We start with a nanobody modelled against a DUF4160 domain-containing protein from Bacteroidota.

Here is the target: MPTILIINGYRFYFYSADKNEPAHVHVEKGNGDAKIWLEPIIKPKYFNNYKAKEKKEIVEIVSKNYQLLIDKWYEFFRK

And here is the starting nanobody, numbered sequentially along its chain rather than by an antibody scheme: QVQLVESGGGVVQAGGSLRLSCAASGSVSSINTMAWYRQAPGNVRRLVAAIYLKDGDTNYEDSVRGRFTISRDNAENTVSLQMNSLKPEDTAIYYCNVMLFYEEDYAIERSWGQGTQVTVSS

Folding the sequences together gives this model.
């Protein structure tokens, strides 16, 4: 699925098996992965194999790039 | 809870300047980003400028870059938007926005002001 950002080694990409899911972004780096809801608020669905510092860093990157991520979500899924 | 009070909107002729201000109160320690958005009639609300409190980095919509400046007064928990060289297409309701970061669950919530009208007449 499309990669939207790569920042500090984290790859942020879209994947959704269900087109009716709220906007979200998937994250991977090394053995770690995450799913972060973008709507109605930015909220992690899950983190796997990340420490607290990495979790905070991921959410900070998502918040700083929120408008790009949300615009690209609707562009890609044509909502 | 965070409360946001905007001020500084009004009517100005093209080429003029306005300064918007937004004071945050309440649980302000959770704020990680302060921003201005705008919404013209018939359009969606879109980011104009943001300031990220951790590093002081700023982000601007392309159409305002070089004309608008976002700044923060840490002592007052106030964000301002200096708007120079205003154009009729800058006419919109301008909304103050903050992003609140919660360490407990790593969630970010957004809080909005009531909006202030900016009208640029030609």
């Amino acid at each position: 699925m499309p990669t939207i950002l790569i920042i500090n080694g984290y790859r942020f990409y879209f994947y959704s098996a269900d087109k009716n899911e709220p906007a979200h972004v998937h994250v991977e780096k090394g053995n770690g992965d995450a799913k972060i809801w973008l709507e109605p608020i930015i909220k992690p669905k899950y983190f796997n194999n990340y420490k607290a510092k990495e979790k905070k860093e991921i959410v900070e990157i998502v918040s700083k790039n929120y408008q790009l991520l949300i615009d690209k979500w609707y562009e890609f899924f044509r909502k | 809870q965070v409360q946001l009070v905007e001020s500084g909107g009004g009517v100005v002729q093209a080429g003029g300047s306005l300064r918007l201000s937004c004071a945050a109160s309440g649980s302000v320690s959770s704020i990680n980003t302060m921003a201005w958005y705008r919404q013209a009639p018939g359009n969606v609300r879109r980011l104009v400028a943001a300031i990220y409190l951790k590093d002081g980095d700023t982000n601007y919509e392309d159409s305002v870059r070089g004309r608008f400046t976002i700044s923060r007064d840490n002592a007052e928990n106030t964000v301002s938007l200096q708007m120079n060289s205003l154009k009729p297409e800058d006419t919109a309701i301008y909304y103050c926005n903050v992003m609140l970061f919660y360490e407990e669950d790593y969630a970010i919530e957004r809080s909005w002001g009531q909006g202030t009208q900016v009208t640029v007449s030609s």

Every structure here is predicted, and every effect comes from a computed rating of the interface, not from measurement.

The binder's CDR3 loop lies across a target strand and the helical surface beside it. Its Tyr106 rests against target Pro44, Phe47, Lys55 and Lys56, and its Ile108 forms a backbone hydrogen bond with target Ile42. In CDR2, binder Lys54 pairs with target Glu60, while Asp55 and Asp57 pair with target Lys64. From the framework, Leu47 touches target Gln67 and Arg46 forms a salt bridge with target Asp71. Each step mutates the best design so far, which we call the template.

We begin with Tyr52→Gln/Tyr106→Glu/Glu109→Val, and the variant ranks far lower. In the template, binder Tyr52 lies against target Lys64 and hydrogen bonds to its backbone, Tyr106 covers its four target residues, and Glu109 touches target Ile41. The variant cannot be placed reliably, so we have no new contacts to read. Losing two aromatic rings could be costly, but we cannot divide the blame.

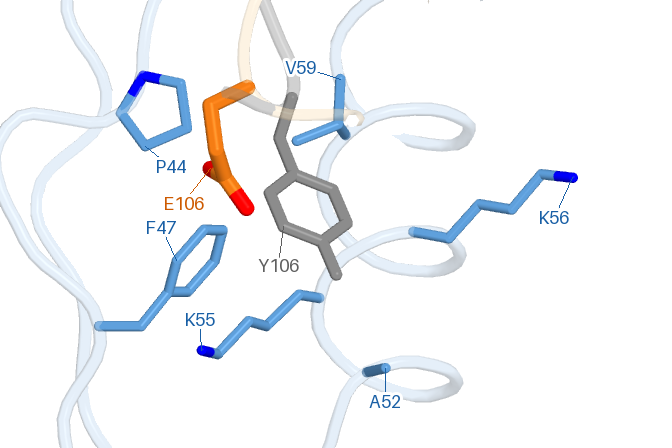
Tyr106→Glu near target Pro44, Phe47, Lys55 and Lys56, with the variant laid onto the template's pose, the old side chain gray, the new one orange and target residues blue. Each close-up shows one of several predicted models, with close polar atoms joined by dashes; the description keeps to bonds found in a majority of the models.

Next, Tyr106→Gln alone is predicted to weaken binding greatly. Again the binder's placement becomes uncertain, and this time one mutation is responsible. Proline, phenylalanine and the carbon stems of two lysines give this target site considerable nonpolar surface. A broad ring presumably covers it in a way that a slender, polar glutamine cannot.

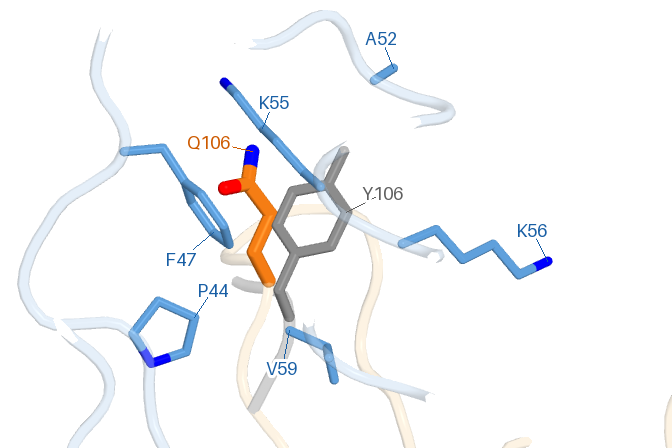
Tyr106→Gln with target Pro44, Phe47, Lys55 and Lys56.

With Asp57→Glu/Tyr106→Asn/Glu109→Ser, the modelled interface deteriorates sharply, and no dependable arrangement emerges. Binder position 57 keeps the charge that paired with target Lys64, while position 109, beside target Ile41, gets shorter. Asparagine is polar like glutamine and smaller still, so the missing ring at 106 is the likeliest cause.

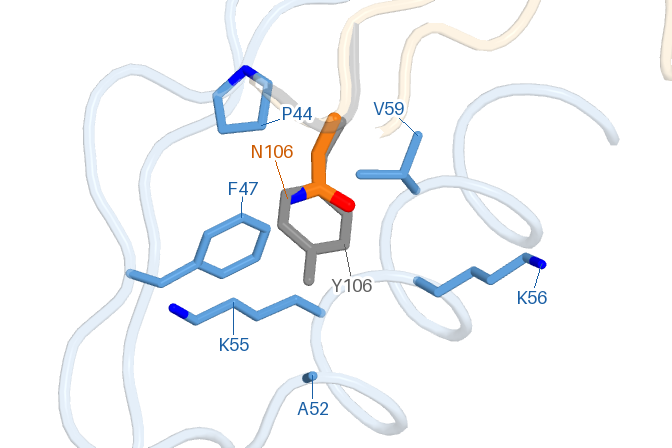
Tyr106→Asn with target Pro44, Phe47, Lys55 and Lys56.

Taken by itself, Glu109→Ser ranks about level with the template, which we keep. Glutamate lay against target Ile41, and serine only grazes it. That contact seems to contribute little, which points to the other mutations in the previous step.

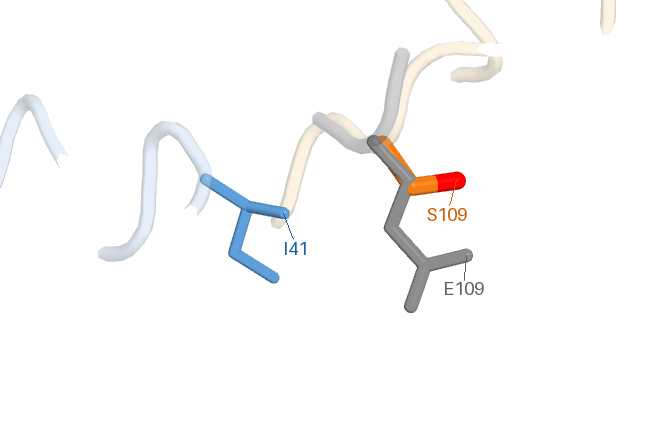
Glu109→Ser beside target Ile41.

Now Tyr106→Met/Ile108→Trp/Arg110→Trp, which ranks far lower. In the template, the side chain of binder Ile108 sits among target Ile42, Val59 and Ser63, and Arg110 leans on target Tyr66. Methionine may be a poor substitute for the ring, or tryptophan may crowd the space at 108. With no trustworthy model of the complex, we cannot tell.

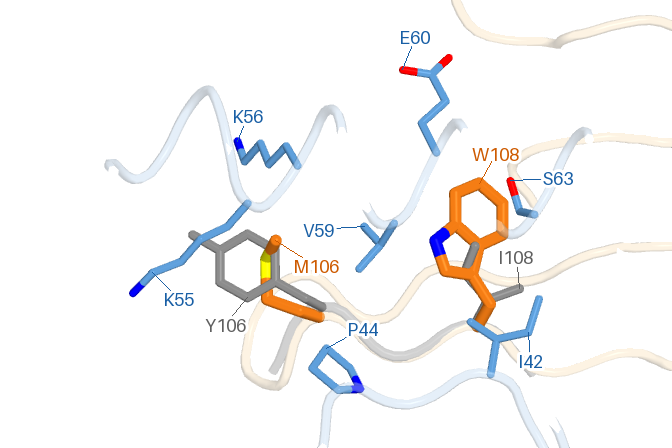
Tyr106→Met and Ile108→Trp among target Ile42, Pro44, Lys55, Lys56, Val59 and Ser63.

The single mutation Arg110→Phe is predicted to strengthen binding. Arginine touched only target Tyr66, whereas phenylalanine keeps that contact and also reaches target Ile42. An uncharged ring probably suits these aromatic and aliphatic neighbors better than a flexible, charged chain. This design becomes the template.

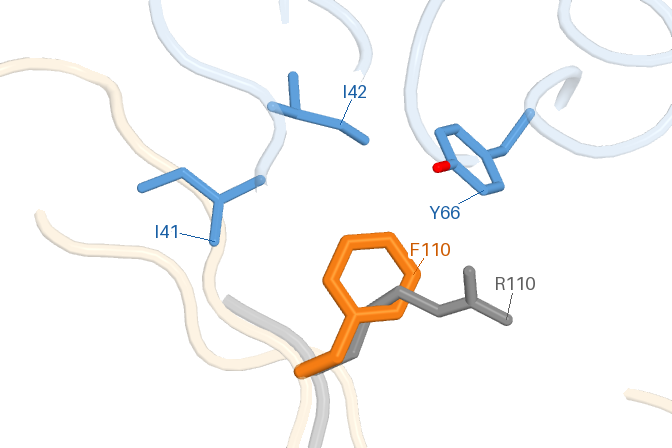
Arg110→Phe with target Ile41, Ile42 and Tyr66.

On that background we make Tyr52→Phe/Phe101→Tyr, and the modelled interface improves. Binder position 52 gives up its hydrogen bond to the backbone of target Lys64 but still lies against that residue. Position 101 gains a hydroxyl and keeps its contacts with target Lys56 and Val59. The hydrogen bond appears dispensable, though the contacts explain neither the gain nor which mutation supplies it. We carry both forward.

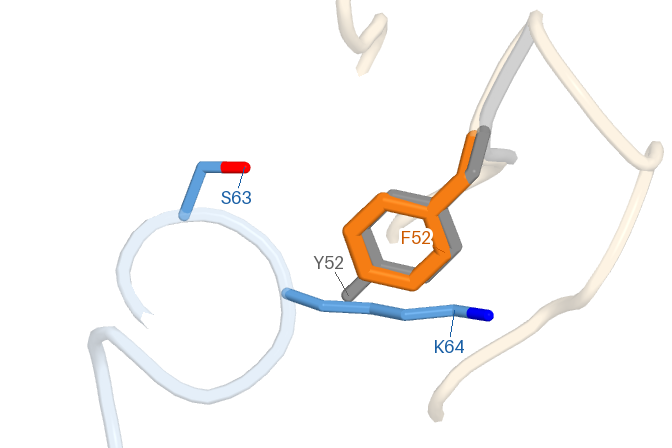
Tyr52→Phe beside target Ser63 and Lys64.

Tyr106→Ala/Ala107→Gly ranks far lower, and the prediction no longer settles on a clear binding mode. Alanine removes the ring at 106, and glycine removes the methyl group that touched target Lys43. Glycine may also loosen the loop, although the lost ring could well be enough.

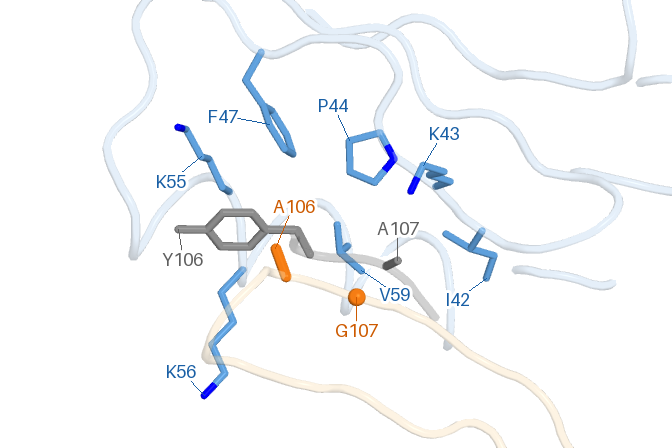
Tyr106→Ala and Ala107→Gly near target Lys43, Pro44, Phe47 and Lys55, with the variant laid onto the template's pose.

For Asp57→Leu/Tyr101→Thr/Tyr106→Asp, predicted binding weakens greatly, and the binder's position is again in doubt. This step removes a charge that paired with target Lys64, along with both rings that touched target Lys56. We might expect aspartate at 106 to suit the target's nearby lysines, but in this combination it does not make up for those losses.

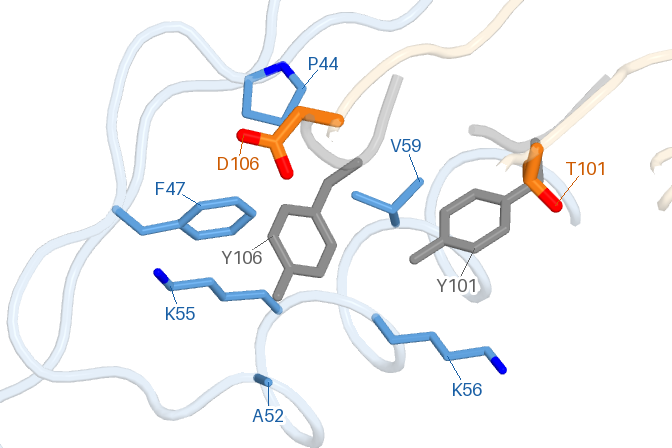
Tyr106→Asp and Tyr101→Thr near target Pro44, Phe47, Lys56 and Val59, with the variant laid onto the template's pose.

When we combine Asn59→Gln/Tyr106→Gln, the modelled interface deteriorates sharply. Here we do have contacts to inspect. Binder Asn59 only brushed target Lys64, and the longer glutamine hydrogen bonds to its backbone. Gln106 still meets target Pro44, Phe47 and Lys55 but loses Lys56. Given the earlier result for Tyr106→Gln alone, the likely lesson is that touching most of the same neighbors does not replace the ring's broad surface.

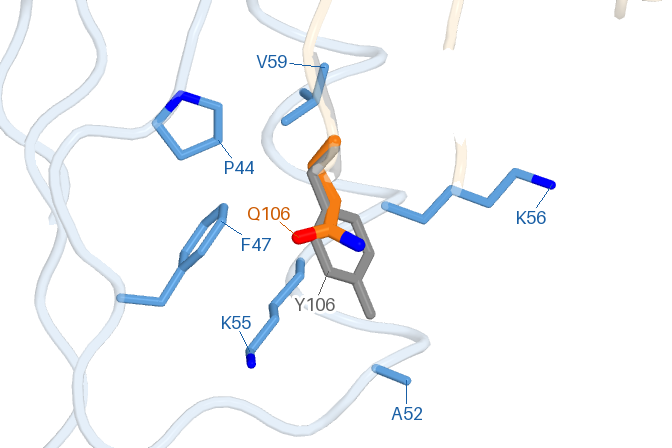
Tyr106→Gln with target Pro44, Phe47, Lys55 and Lys56.

Ile108→Thr is predicted to weaken binding. Threonine keeps both the backbone hydrogen bond and the side-chain contact with target Ile42, but no longer reaches target Val59. Next door, binder Ala107 loses touch with target Lys43. So the backbone pairing seems to need support from a nonpolar side chain long enough to span strand and helix.

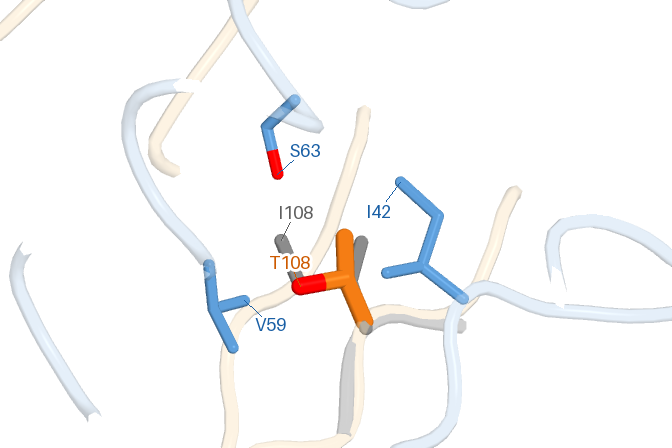
Ile108→Thr with target Ile42, Val59 and Ser63.

We turn to Leu53→Thr/Lys54→Arg/Ala107→Val, which ranks higher. Binder position 53 makes no consistent contact before or after. Arg54 preserves the salt bridge with target Glu60, although it sits near the like charge of target Lys64. Val107 offers target Lys43 more nonpolar surface than alanine did, and its branched shape generally favors an extended backbone. Elsewhere, binder Asn32 gains a hydrogen bond to target Ser63, and Phe52 now touches that serine too. Any of these could help, and all three mutations enter the template together.

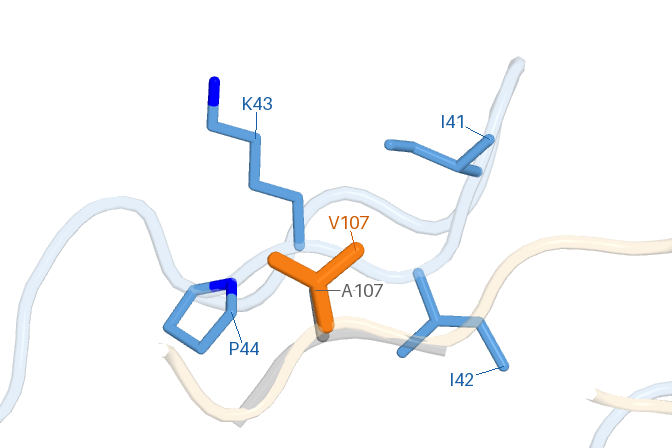
Ala107→Val beside target Ile41, Ile42, Lys43 and Pro44.

With Phe110→Gln, the design ranks lower. In the current template, the phenylalanine contacts target Ile41, Ile42 and Tyr66, while glutamine merely skims Tyr66. Arginine and glutamine have both fared worse than phenylalanine here, which suggests that this patch rewards nonpolar coverage.

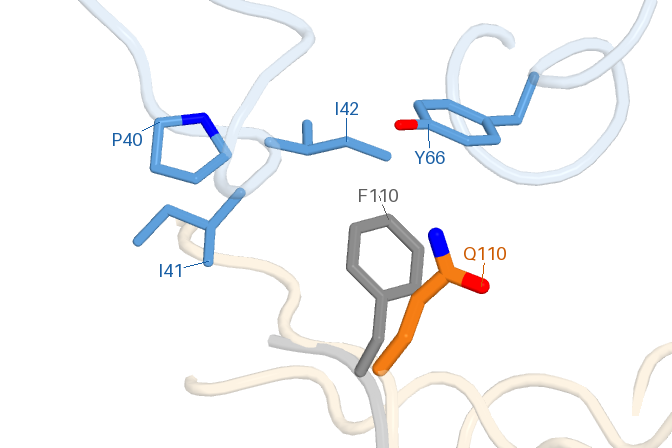
Phe110→Gln with target Pro40, Ile41, Ile42 and Tyr66.

Ser30→Leu/Thr58→Lys leaves predicted binding essentially unchanged. Neither binder position, in CDR1 and CDR2 respectively, holds a lasting contact with the target before or after. Binder Glu103 picks up a salt bridge with target Lys56, and Tyr106 reaches target Val59, but neither brings a clear benefit. The template stays.

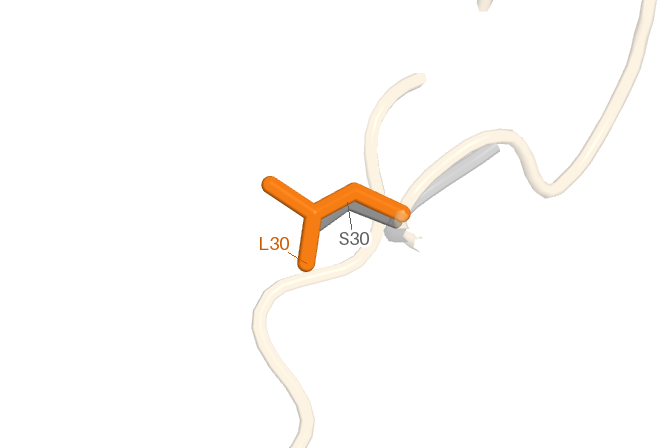
Ser30→Leu, with no target residue close enough to be drawn.

Thr58→Lys on its own also ranks about the same and is not kept. Like the threonine, the lysine finds no regular partner on the target, so its added charge probably has little to act on.

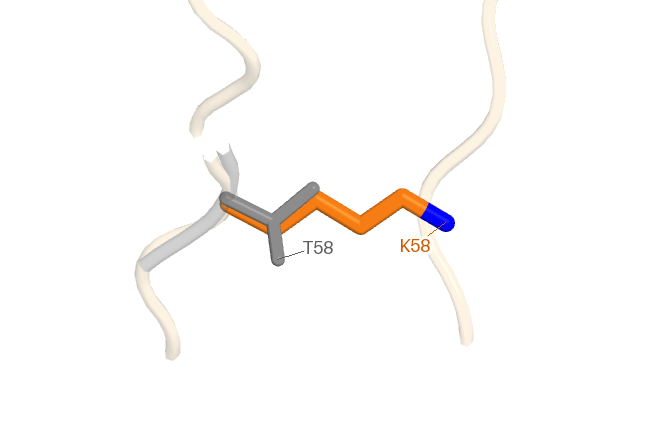
Thr58→Lys, with no target residue close enough to be drawn.

After Val28→Thr, the modelled interface is much as before, and we keep the template. This CDR1 position stays out of steady contact with either side chain. The salt bridge from binder Glu103 to target Lys56 appears again without an advantage, suggesting that it is a marginal interaction.

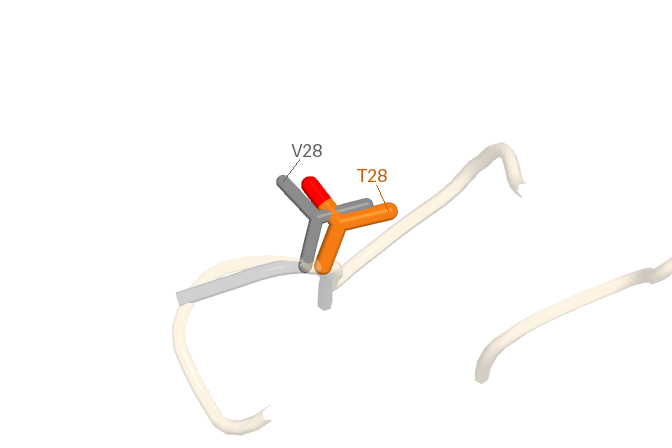
Val28→Thr, with no target residue close enough to be drawn.

Ser30→Leu alone has no appreciable effect on predicted binding and is set aside. Leucine, like serine, does not engage the target. Binder Tyr106 gains contact with target Val59 while Tyr101 loses contact with target Lys56, which looks like a minor rearrangement.

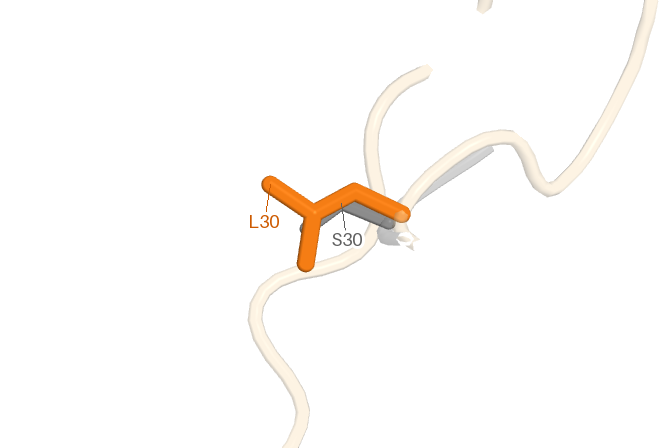
Ser30→Leu, with no target residue near enough to appear.

The best design overall is therefore the template carrying Tyr52→Phe/Leu53→Thr/Lys54→Arg/Phe101→Tyr/Ala107→Val/Arg110→Phe. It ranks far higher than the start, and its interface is predicted with confidence.

Its sequence is: QVQLVESGGGVVQAGGSLRLSCAASGSVSSINTMAWYRQAPGNVRRLVAAIFTRDGDTNYEDSVRGRFTISRDNAENTVSLQMNSLKPEDTAIYYCNVMLYYEEDYVIEFSWGQGTQVTVSS

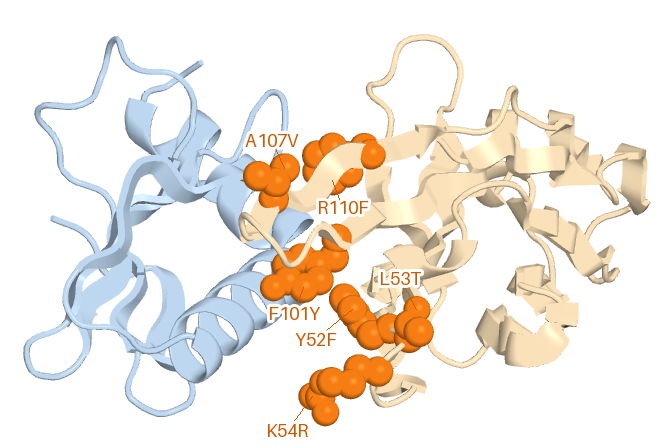
The whole final complex, with the target pale blue, the binder pale orange and the side chains that differ from the start as orange spheres.

So what does this target want? The predictions favor nonpolar coverage from CDR3, above all tyrosine at binder position 106 against target Pro44, Phe47, Lys55 and Lys56. Every variant lacking it ranks far lower, though only glutamine is tested alone and no other aromatic is tried. They also favor isoleucine at 108, bridging target Ile42 and Val59 while its backbone pairs with the strand, and phenylalanine at 110 against target Ile41, Ile42 and Tyr66.

Around that core, the favored design has rings at binder positions 52 and 101, valine at 107, a positive residue at 54 facing target Glu60, and aspartates at 55 and 57 facing target Lys64. These choices are less certain, because none is tested in isolation. The mutations tried alone at binder positions 28, 30, 58 and 109 make little difference. What the predictions advise against is trading the large, nonpolar surfaces at 106, 108 and 110 for smaller or more polar side chains.